# Supplementary Note: Sequential Mutations in a Three-Helix Minibinder against SwrAA

## Starting design

The target was SwrAA, a swarming motility protein from *Bacillus*; the chain modelled may be a single domain of it.

Target sequence: MSKRASALRKERFEDLFHQFKAVDQESNLSNTKIFIGIQQFCLYIANYTSIKEISSIDEQTVEEFFSYLIKEQKRLGVNLTDIKRTILAIQDFTNISSMNYLFDFSLNNTSLWTNLQSSSRF

The binder was a 90-residue minibinder that met the target through its helices 1 and 3.

Starting binder sequence: SEEEEELEEEEEEEEKEEILELIKRLMRQYKSNKKVVKILQKLLKEAKSIGSLKEINKLVKDVFEKNREEFFEAMMAAPEEEEEEEEEEQ

Predicted starting complex, target first:
Amino acid sequence: MSKRASALRKERFEDLFHQFKAVDQESNLSNTKIFIGIQQFCLYIANYTSIKEISSIDEQTVEEFFSYLIKEQKRLGVNLTDIKRTILAIQDFTNISSMNYLFDFSLNNTSLWTNLQSSSRF
Amino acid sequence: SEEEEELEEEEEEEEKEEILELIKRLMRQYKSNKKVVKILQKLLKEAKSIGSLKEINKLVKDVFEKNREEFFEAMMAAPEEEEEEEEEEQ
């Protein structure tokens, strides 16, 4: 990985996270768990997309990020509750419509539903 | 009511414990980055001594903002940390 490519990703990450801070009128980023989740999202965007602005984030982007978090749960150190919290926070920041269909769409993914129900024991 | 006050206090203690666990998980996630692990170890120790959820949230945010470069570099390096050779790719 070249220093130039790393510097560009860093710039995209910082710029996007700044945009989230600029629209955070309800101080959601004062909650540690939301703060960390949004940083993970900004890193995902900087690493895997060409998106540069919050206004360009659409439902497909969020669906792909959700799938990425599920797949990379262990490596990223996130649990299912963290994932849901982060997705809902992104919805609040981006004015994307309700993401309930995302979790209903995940009914075809039986392992996700089983894991969500199991984690309530914690 | 008094029951509502006790429930709120219990919820804050649960939230504090969740934040402490999150910090511990981040230490494992970034275990190959000694500088970030030391930052997180200090953060964990300081957060354990604070009873106020608002103060813990502020502490964590301040530490992440103060050390943004270090955390960014750790996050950039992490995507490929799985043990290399196993994989079906090979």

On helix 1, binder Glu15 formed a hydrogen bond with target Asn31 and a salt bridge with target Lys33, which binder Glu18 also paired with. Further along, Ile19 and Leu22 covered target Thr32, Lys33 and Ile36, while Arg25 formed a salt bridge with target Asp82 and a hydrogen bond to the backbone of target Gly77. On helix 3, Asn57 hydrogen-bonded to target Thr32, Phe64 lay against target Phe35 and Ile36, and Phe72, Met75 and Met76 covered a patch around target Arg9, Phe13 and Leu43. Acidic residues Glu65 and Glu69 faced target Lys21 and Lys10.

All structures and binding effects described here are computed estimates, still to be confirmed by experiment. Each mutant is compared with the parent sequence, meaning the best design up to that point.

## Mutant 1: R68L + E82K

This double mutant is predicted to be harmful, and the parent sequence was kept. In the parent, Arg68 on helix 3 formed a salt bridge with target Glu14, although it also lay near the like-charged target Lys21. Glu82, in the C-terminal loop, had no steady contact. With both mutations, the binder no longer had a reliably predicted position on the target. Leucine cannot pair with Glu14, which may have contributed, but the two mutations were not separated.

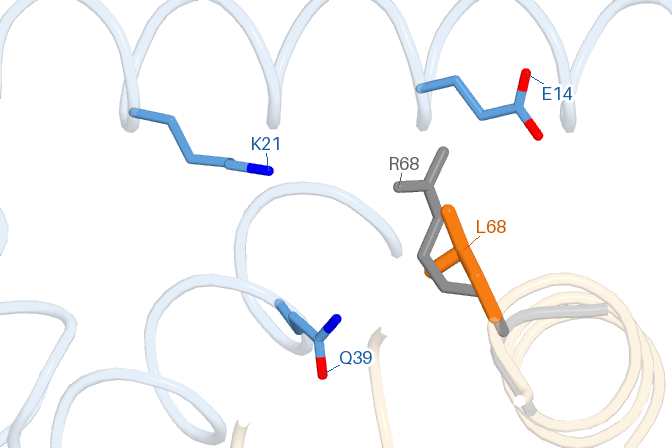
Close-up of R68L, with the old side chain in gray, the new one in orange and target residues Glu14, Lys21 and Gln39 in blue. Each close-up shows one of several predicted models, with close polar atoms joined by dashes; a bond that most other predictions lack is treated as absent in the text.

## Mutant 2: E15R + V60I

The pair is predicted to be strongly harmful, so the parent sequence did not change. Glu15 had bridged target Asn31 and Lys33 from helix 1, while Val60 on helix 3 rested on target Thr32. Neither contact could be traced afterwards, because the predicted placement became unreliable. E15R put a positive charge where the parent had faced Lys33 with a negative one, and repulsion is a plausible cause. V60I was a much milder change, though its share remains unknown.

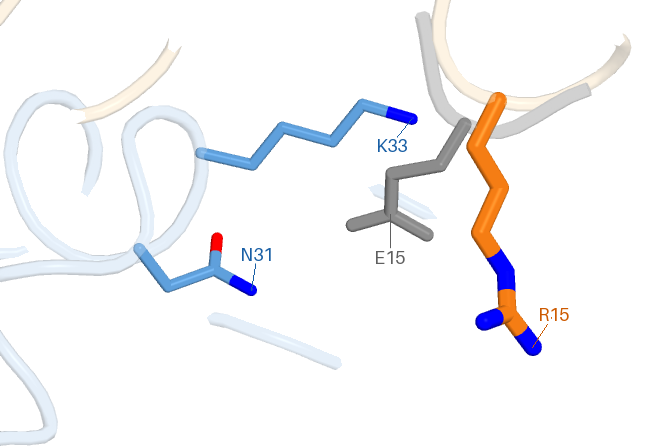
Close-up of E15R, with target residues Asn31 and Lys33.

## Mutant 3: E15A + N57R

Together these mutations are predicted to be strongly harmful, and they were not carried forward. E15A removed the carboxylate that had served target Asn31 and Lys33. N57R, on helix 3, replaced a compact polar side chain that had touched target Ser30 and hydrogen-bonded to both the side chain and the backbone of Thr32. No dependable binding arrangement was predicted for the result. Losing polar partners at both sites may explain this, but the contributions cannot be divided.

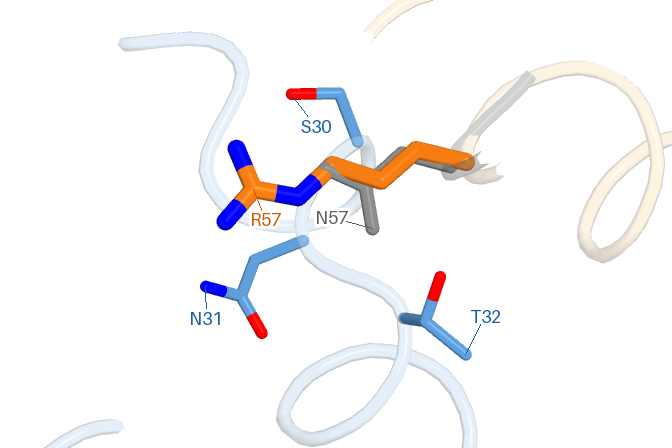
Close-up of N57R, with target residues Ser30, Asn31 and Thr32.

## Mutant 4: F72L

This single mutation is predicted to be helpful, and it entered the parent sequence. Phe72 on helix 3 had packed against target Arg9, Lys10 and Phe13; Leu72 kept Lys10 and Phe13 and exchanged Arg9 for Glu14. Nearby, binder Met76 gained contacts with Lys10 and Phe13, and Leu26 on helix 1 reached target Ile36, while the salt bridge from Glu69 to Lys10 was lost. The smaller side chain may have let its neighbors settle more closely, though the contacts do not prove it.

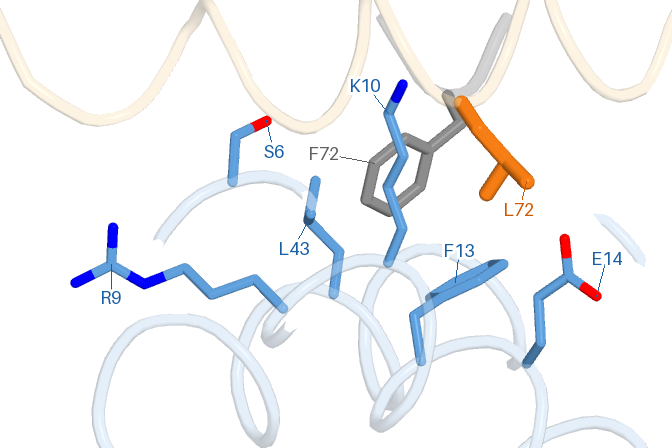
Close-up of F72L, with target residues Ser6, Arg9, Lys10, Phe13, Glu14 and Leu43.

## Mutant 5: I56A + E73R

The combination is predicted to be strongly harmful, leaving the parent sequence as it was. Both residues are on helix 3, yet neither did much at the interface: Ile56 only grazed target Thr32, and Glu73 had no steady partner. Even so, confidence in the predicted complex was lost. The contacts do not explain so large an effect, and the two mutations were not tested apart.

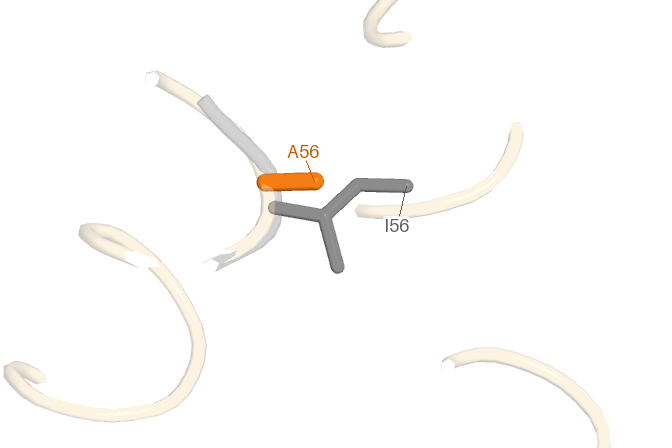
Close-up of I56A, where no target residue is close enough to be drawn.

## Mutant 6: L26T + L72Y

This pair is predicted to be strongly harmful, and the parent sequence stood. Leu26 on helix 1 had packed on target Ile36, and Leu72 on helix 3 had covered target Lys10, Phe13 and Glu14. The mutant had no trustworthy predicted pose, so its new contacts are unknown. Threonine is smaller and more polar than leucine and suits a nonpolar neighbor such as Ile36 less well, but the result alone does not show which mutation did the damage.

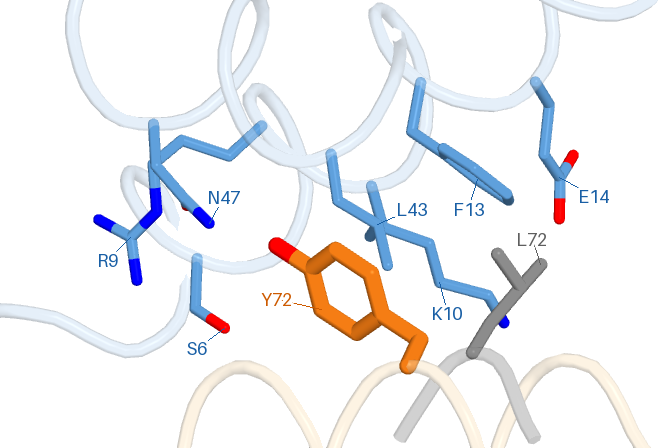
Close-up of L72Y, with target residues Ser6, Arg9, Lys10, Phe13, Glu14, Leu43 and Asn47.

## Mutant 7: F64M

Replacing Phe64 with methionine is predicted to be harmful, so phenylalanine stayed in the parent sequence. At this helix 3 position, both side chains packed on the same target residues, Phe35 and Ile36. The recorded difference lay elsewhere: binder Met76 lost its contact with target Phe13. An aromatic ring may simply suit the Phe35 and Ile36 surface better than a flexible chain.

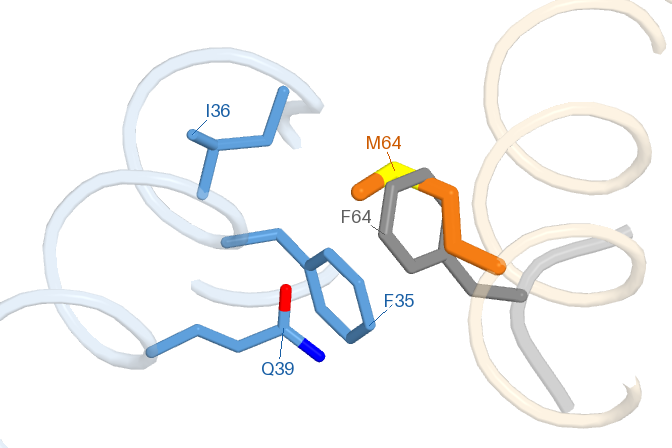
Close-up of F64M, with target residues Phe35, Ile36 and Gln39.

## Mutant 8: K61I + L72Y

This double mutant is predicted to be helpful and became the new parent sequence. Lys61 on helix 3 had only brushed target Phe35, whereas Ile61 packed on Ser30, Thr32 and Phe35. Tyr72 kept Lys10 and Phe13 and added a hydrogen bond to the backbone of Lys10. The salt bridge from Glu69 to Lys10 returned, while Leu26 lost Ile36 and Asn57 lost its packing on Ser30. A nonpolar residue beside Phe35 is a reasonable source of gain, but credit cannot be assigned between the two. L72Y was evidently tolerable in this setting, which makes L26T the more likely fault in the earlier pairing.

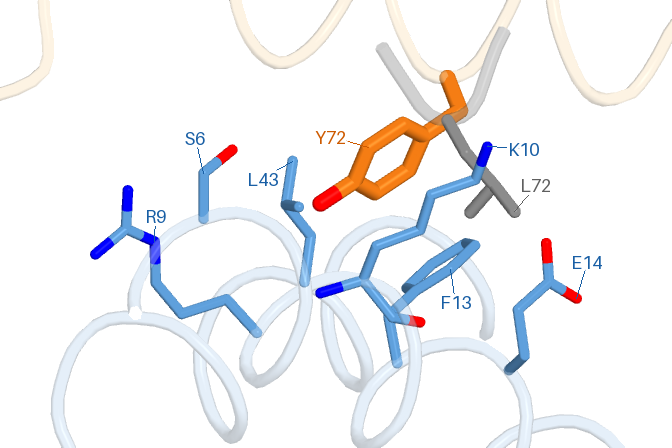
Close-up of L72Y, with target residues Ser6, Arg9, Lys10, Phe13, Glu14 and Leu43.

## Mutant 9: P79M

The mutation is predicted to be helpful, and Met79 joined the parent sequence. Pro79, near the end of helix 3, had made only slight contact with target Arg75. Methionine instead packed on Leu43, Asn47 and Tyr48. Its longer nonpolar side chain probably covered surface that proline left open, which would outweigh the loss of Met75's contact with Leu43.

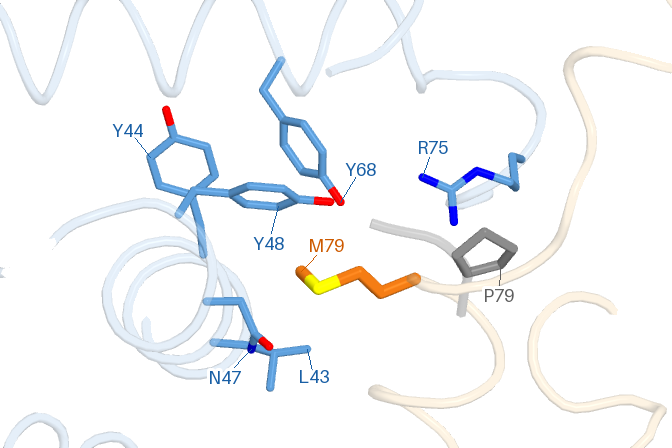
Close-up of P79M, with the old binder laid onto the new pose and target residues Leu43, Tyr44, Asn47, Tyr48, Tyr68 and Arg75.

## Mutant 10: Q29D

This mutation is predicted to be harmless, with no real gain, and the parent sequence kept Gln29. On helix 1, Gln29 had packed on target Leu76 and hydrogen-bonded to its backbone; Asp29 hardly met it. Two salt bridges appeared elsewhere, from binder Arg68 to target Glu14 and from binder Glu85 to target Arg75. These may have offset the local loss.

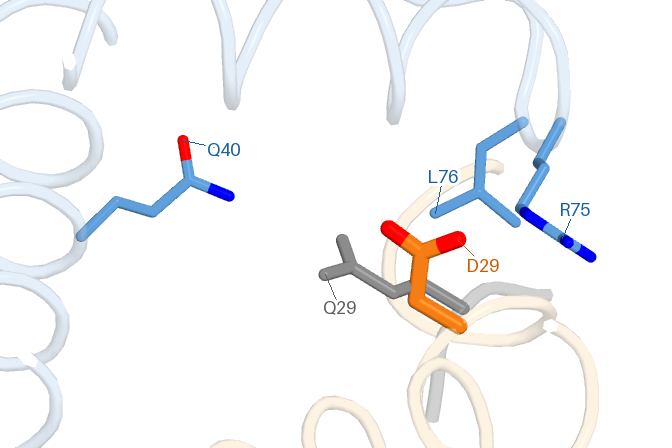
Close-up of Q29D, with target residues Gln40, Arg75 and Leu76.

## Mutant 11: E69Q + E84G

Neither benefit nor damage is predicted: the pair is harmless, and the parent sequence was retained. Glu69 on helix 3 had formed a salt bridge with target Lys10, and Gln69 replaced it with a hydrogen bond and packing on the same lysine. Glu84, in the C-terminal loop, had no steady contact before or after mutation. Glutamine's polarity may have been enough to keep Lys10 engaged despite the lost charge.

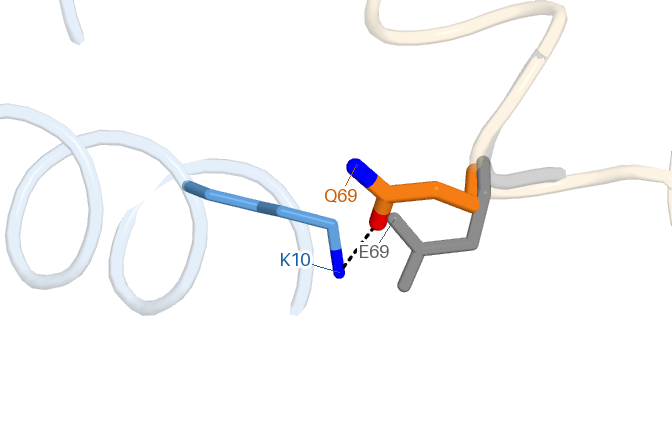
Close-up of E69Q, with target residue Lys10.

## Mutant 12: I61V

Shortening Ile61 to valine is predicted to be harmless, and isoleucine remained in the parent sequence. Val61 still packed on target Ser30 and Phe35 from helix 3 but no longer touched Thr32. Both side chains are branched and nonpolar, which probably explains why so little changed.

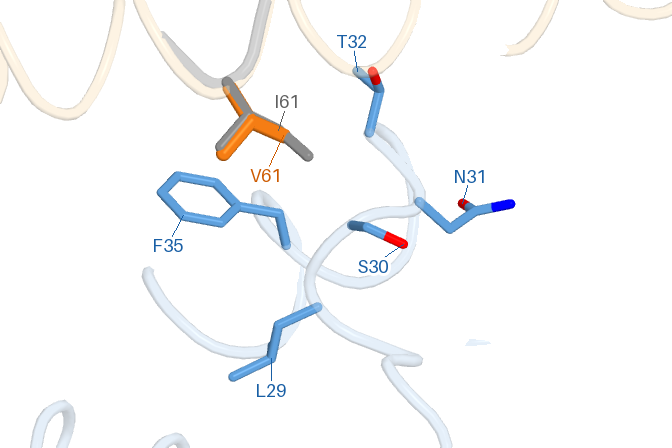
Close-up of I61V, with target residues Leu29, Ser30, Asn31, Thr32 and Phe35.

## Mutant 13: F64Y + E84Y

These two mutations are predicted to be harmless together, and neither was adopted. Tyr64 packed on target Phe35 and Ile36 just as Phe64 had, consistent with an aromatic ring being what matters at this helix 3 position. In the loop, residue 84 had no steady target contact as either glutamate or tyrosine.

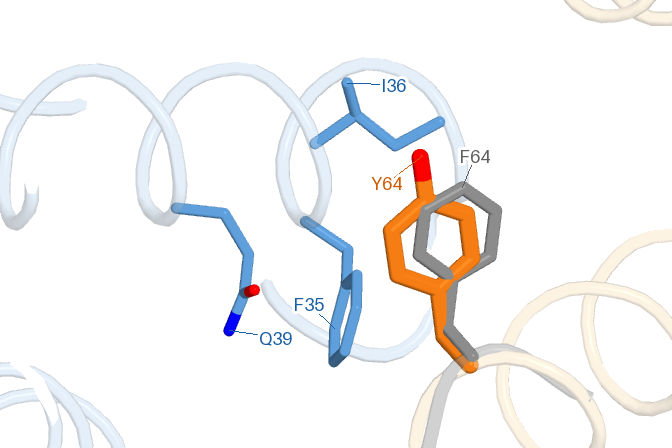
Close-up of F64Y, with target residues Phe35, Ile36 and Gln39.

## Mutant 14: E83D

The change is predicted to be harmless, and the parent sequence kept Glu83. This loop residue had no steady target contact in either form. Aspartate is shorter but carries the same charge, so a neutral result is unsurprising.

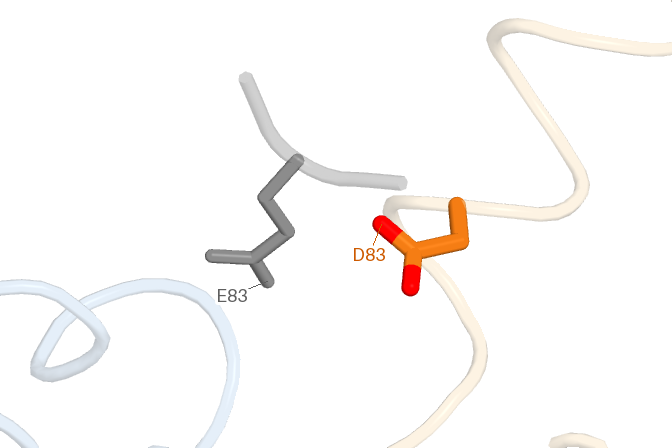
Close-up of E83D, with the old binder laid onto the new pose and no target residue close enough to be drawn.

## Mutant 15: E89Q

Here too the mutation is predicted to be harmless, and it was not carried forward. Glu89, near the binder's C-terminus, had at most a marginal contact with target Lys74, and Gln89 had no steady one. With so little contact to lose, removing the charge had no evident cost.

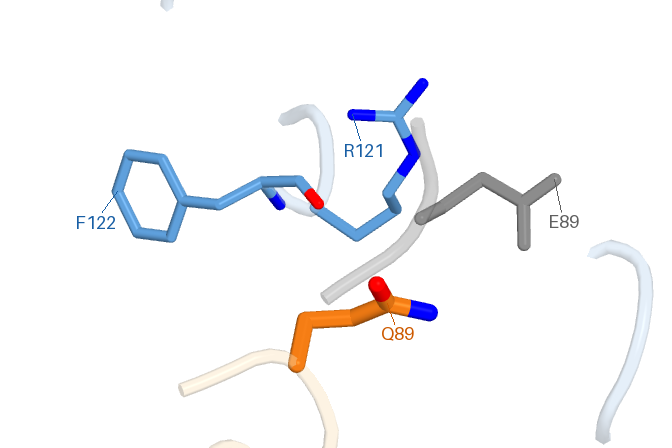
Close-up of E89Q, with the old binder laid onto the new pose and target residues Arg121 and Phe122.

## Mutant 16: Q29S + M76Q

This double mutant is predicted to be helpful and replaced the parent sequence. On helix 1, Ser29 still packed on target Leu76, but its hydrogen bond went to the backbone of Arg75 rather than that of Leu76. On helix 3, Met76 had packed on Leu43 and Asn47; Gln76 kept Leu43 and hydrogen-bonded to Asn47. Binder Met75 also gained Gln39 and Leu43, and Arg25 gained Asn79, while Met79 lost Tyr48. A polar side chain facing Asn47 is a plausible advantage, though the mutations were not separated.

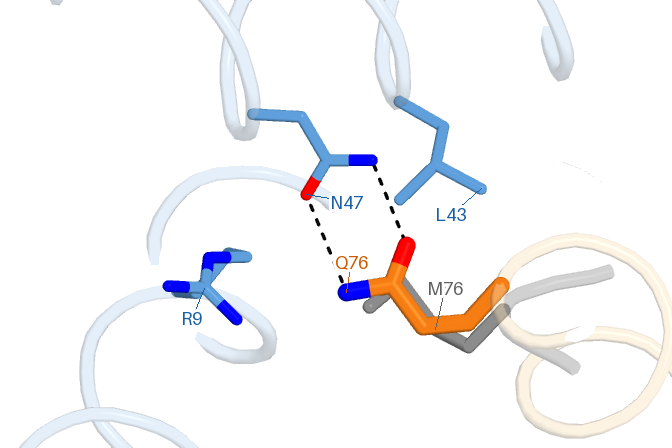
Close-up of M76Q, with target residues Arg9, Leu43 and Asn47.

## Mutant 17: E83D + E88A

The pair is predicted to be harmless, and the parent sequence was left unchanged. Asp83 now packed on and hydrogen-bonded to target Tyr48, contacts absent when E83D was modelled alone in an earlier parent. Residue 88 had no steady contact in either form. Why the new Tyr48 contacts brought no predicted gain is not clear from the structure.

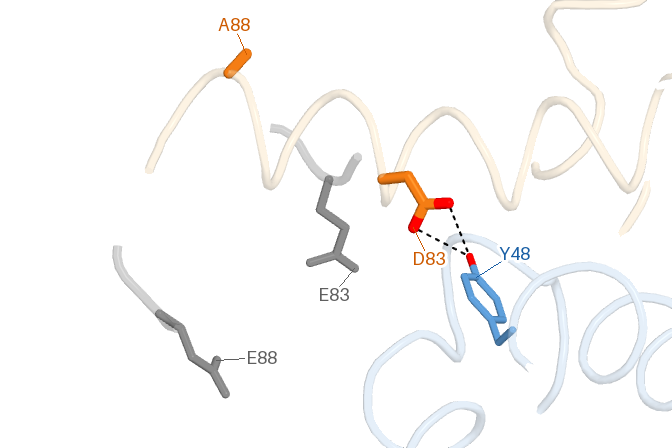
Close-up of E83D and E88A, with the old binder laid onto the new pose and target residue Tyr48.

## Final design

The best design overall was the parent sequence established by Q29S + M76Q. It differed from the start by Q29S, K61I, F72Y, M76Q and P79M, and its predicted improvement over the start was large.

Final binder sequence: SEEEEELEEEEEEEEKEEILELIKRLMRSYKSNKKVVKILQKLLKEAKSIGSLKEINKLVIDVFEKNREEFYEAMQAAMEEEEEEEEEEQ

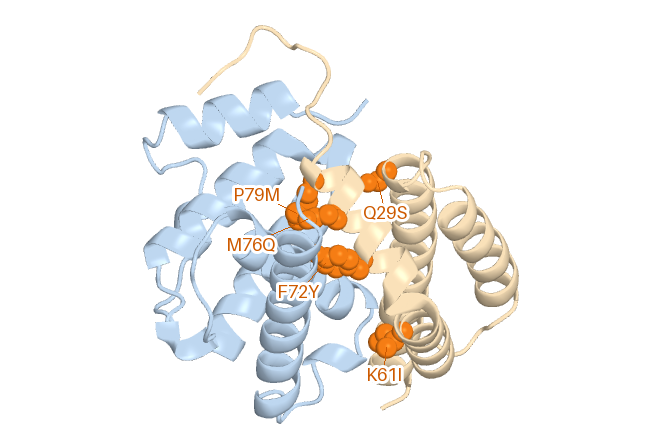
The whole final complex, with the target in pale blue, the binder in pale orange and the side chains that differ from the start as orange spheres.

## What this target wants from a binder

The predictions favor a two-helix interface with a nonpolar center and charged or polar contacts around it. On helix 3, position 64 wants an aromatic residue against target Phe35 and Ile36: phenylalanine and tyrosine served about equally, and methionine was worse. Position 61 accepts isoleucine or valine beside Phe35. Position 79 favors methionine over proline, giving cover around Leu43. Position 72 is subtler: leucine improved on phenylalanine, and tyrosine did well alongside K61I, so aromaticity alone is not the rule.

Polar groups matter where the target offers partners. Glutamine at 76 can meet Asn47, and serine at 29 can reach the backbone of Arg75, although their benefit was seen only jointly. At position 69, glutamate or glutamine can engage Lys10. Glu15, facing Asn31 and Lys33, is best kept: both replacements accompanied severe predicted losses, though each had a partner mutation. Asn57 and Arg68 deserve similar caution, on the evidence of one paired test each. Glu18 and Arg25 make sensible charge pairs with Lys33 and Asp82, but were never varied.

The main things to avoid are positive charge facing Lys33, loss of the aromatic ring at 64 and, more tentatively, a small polar residue at 26 or a trimmed side chain at 56. The tested changes at loop positions 83, 84, 88 and 89 made little predicted difference, so effort is better spent on the helices.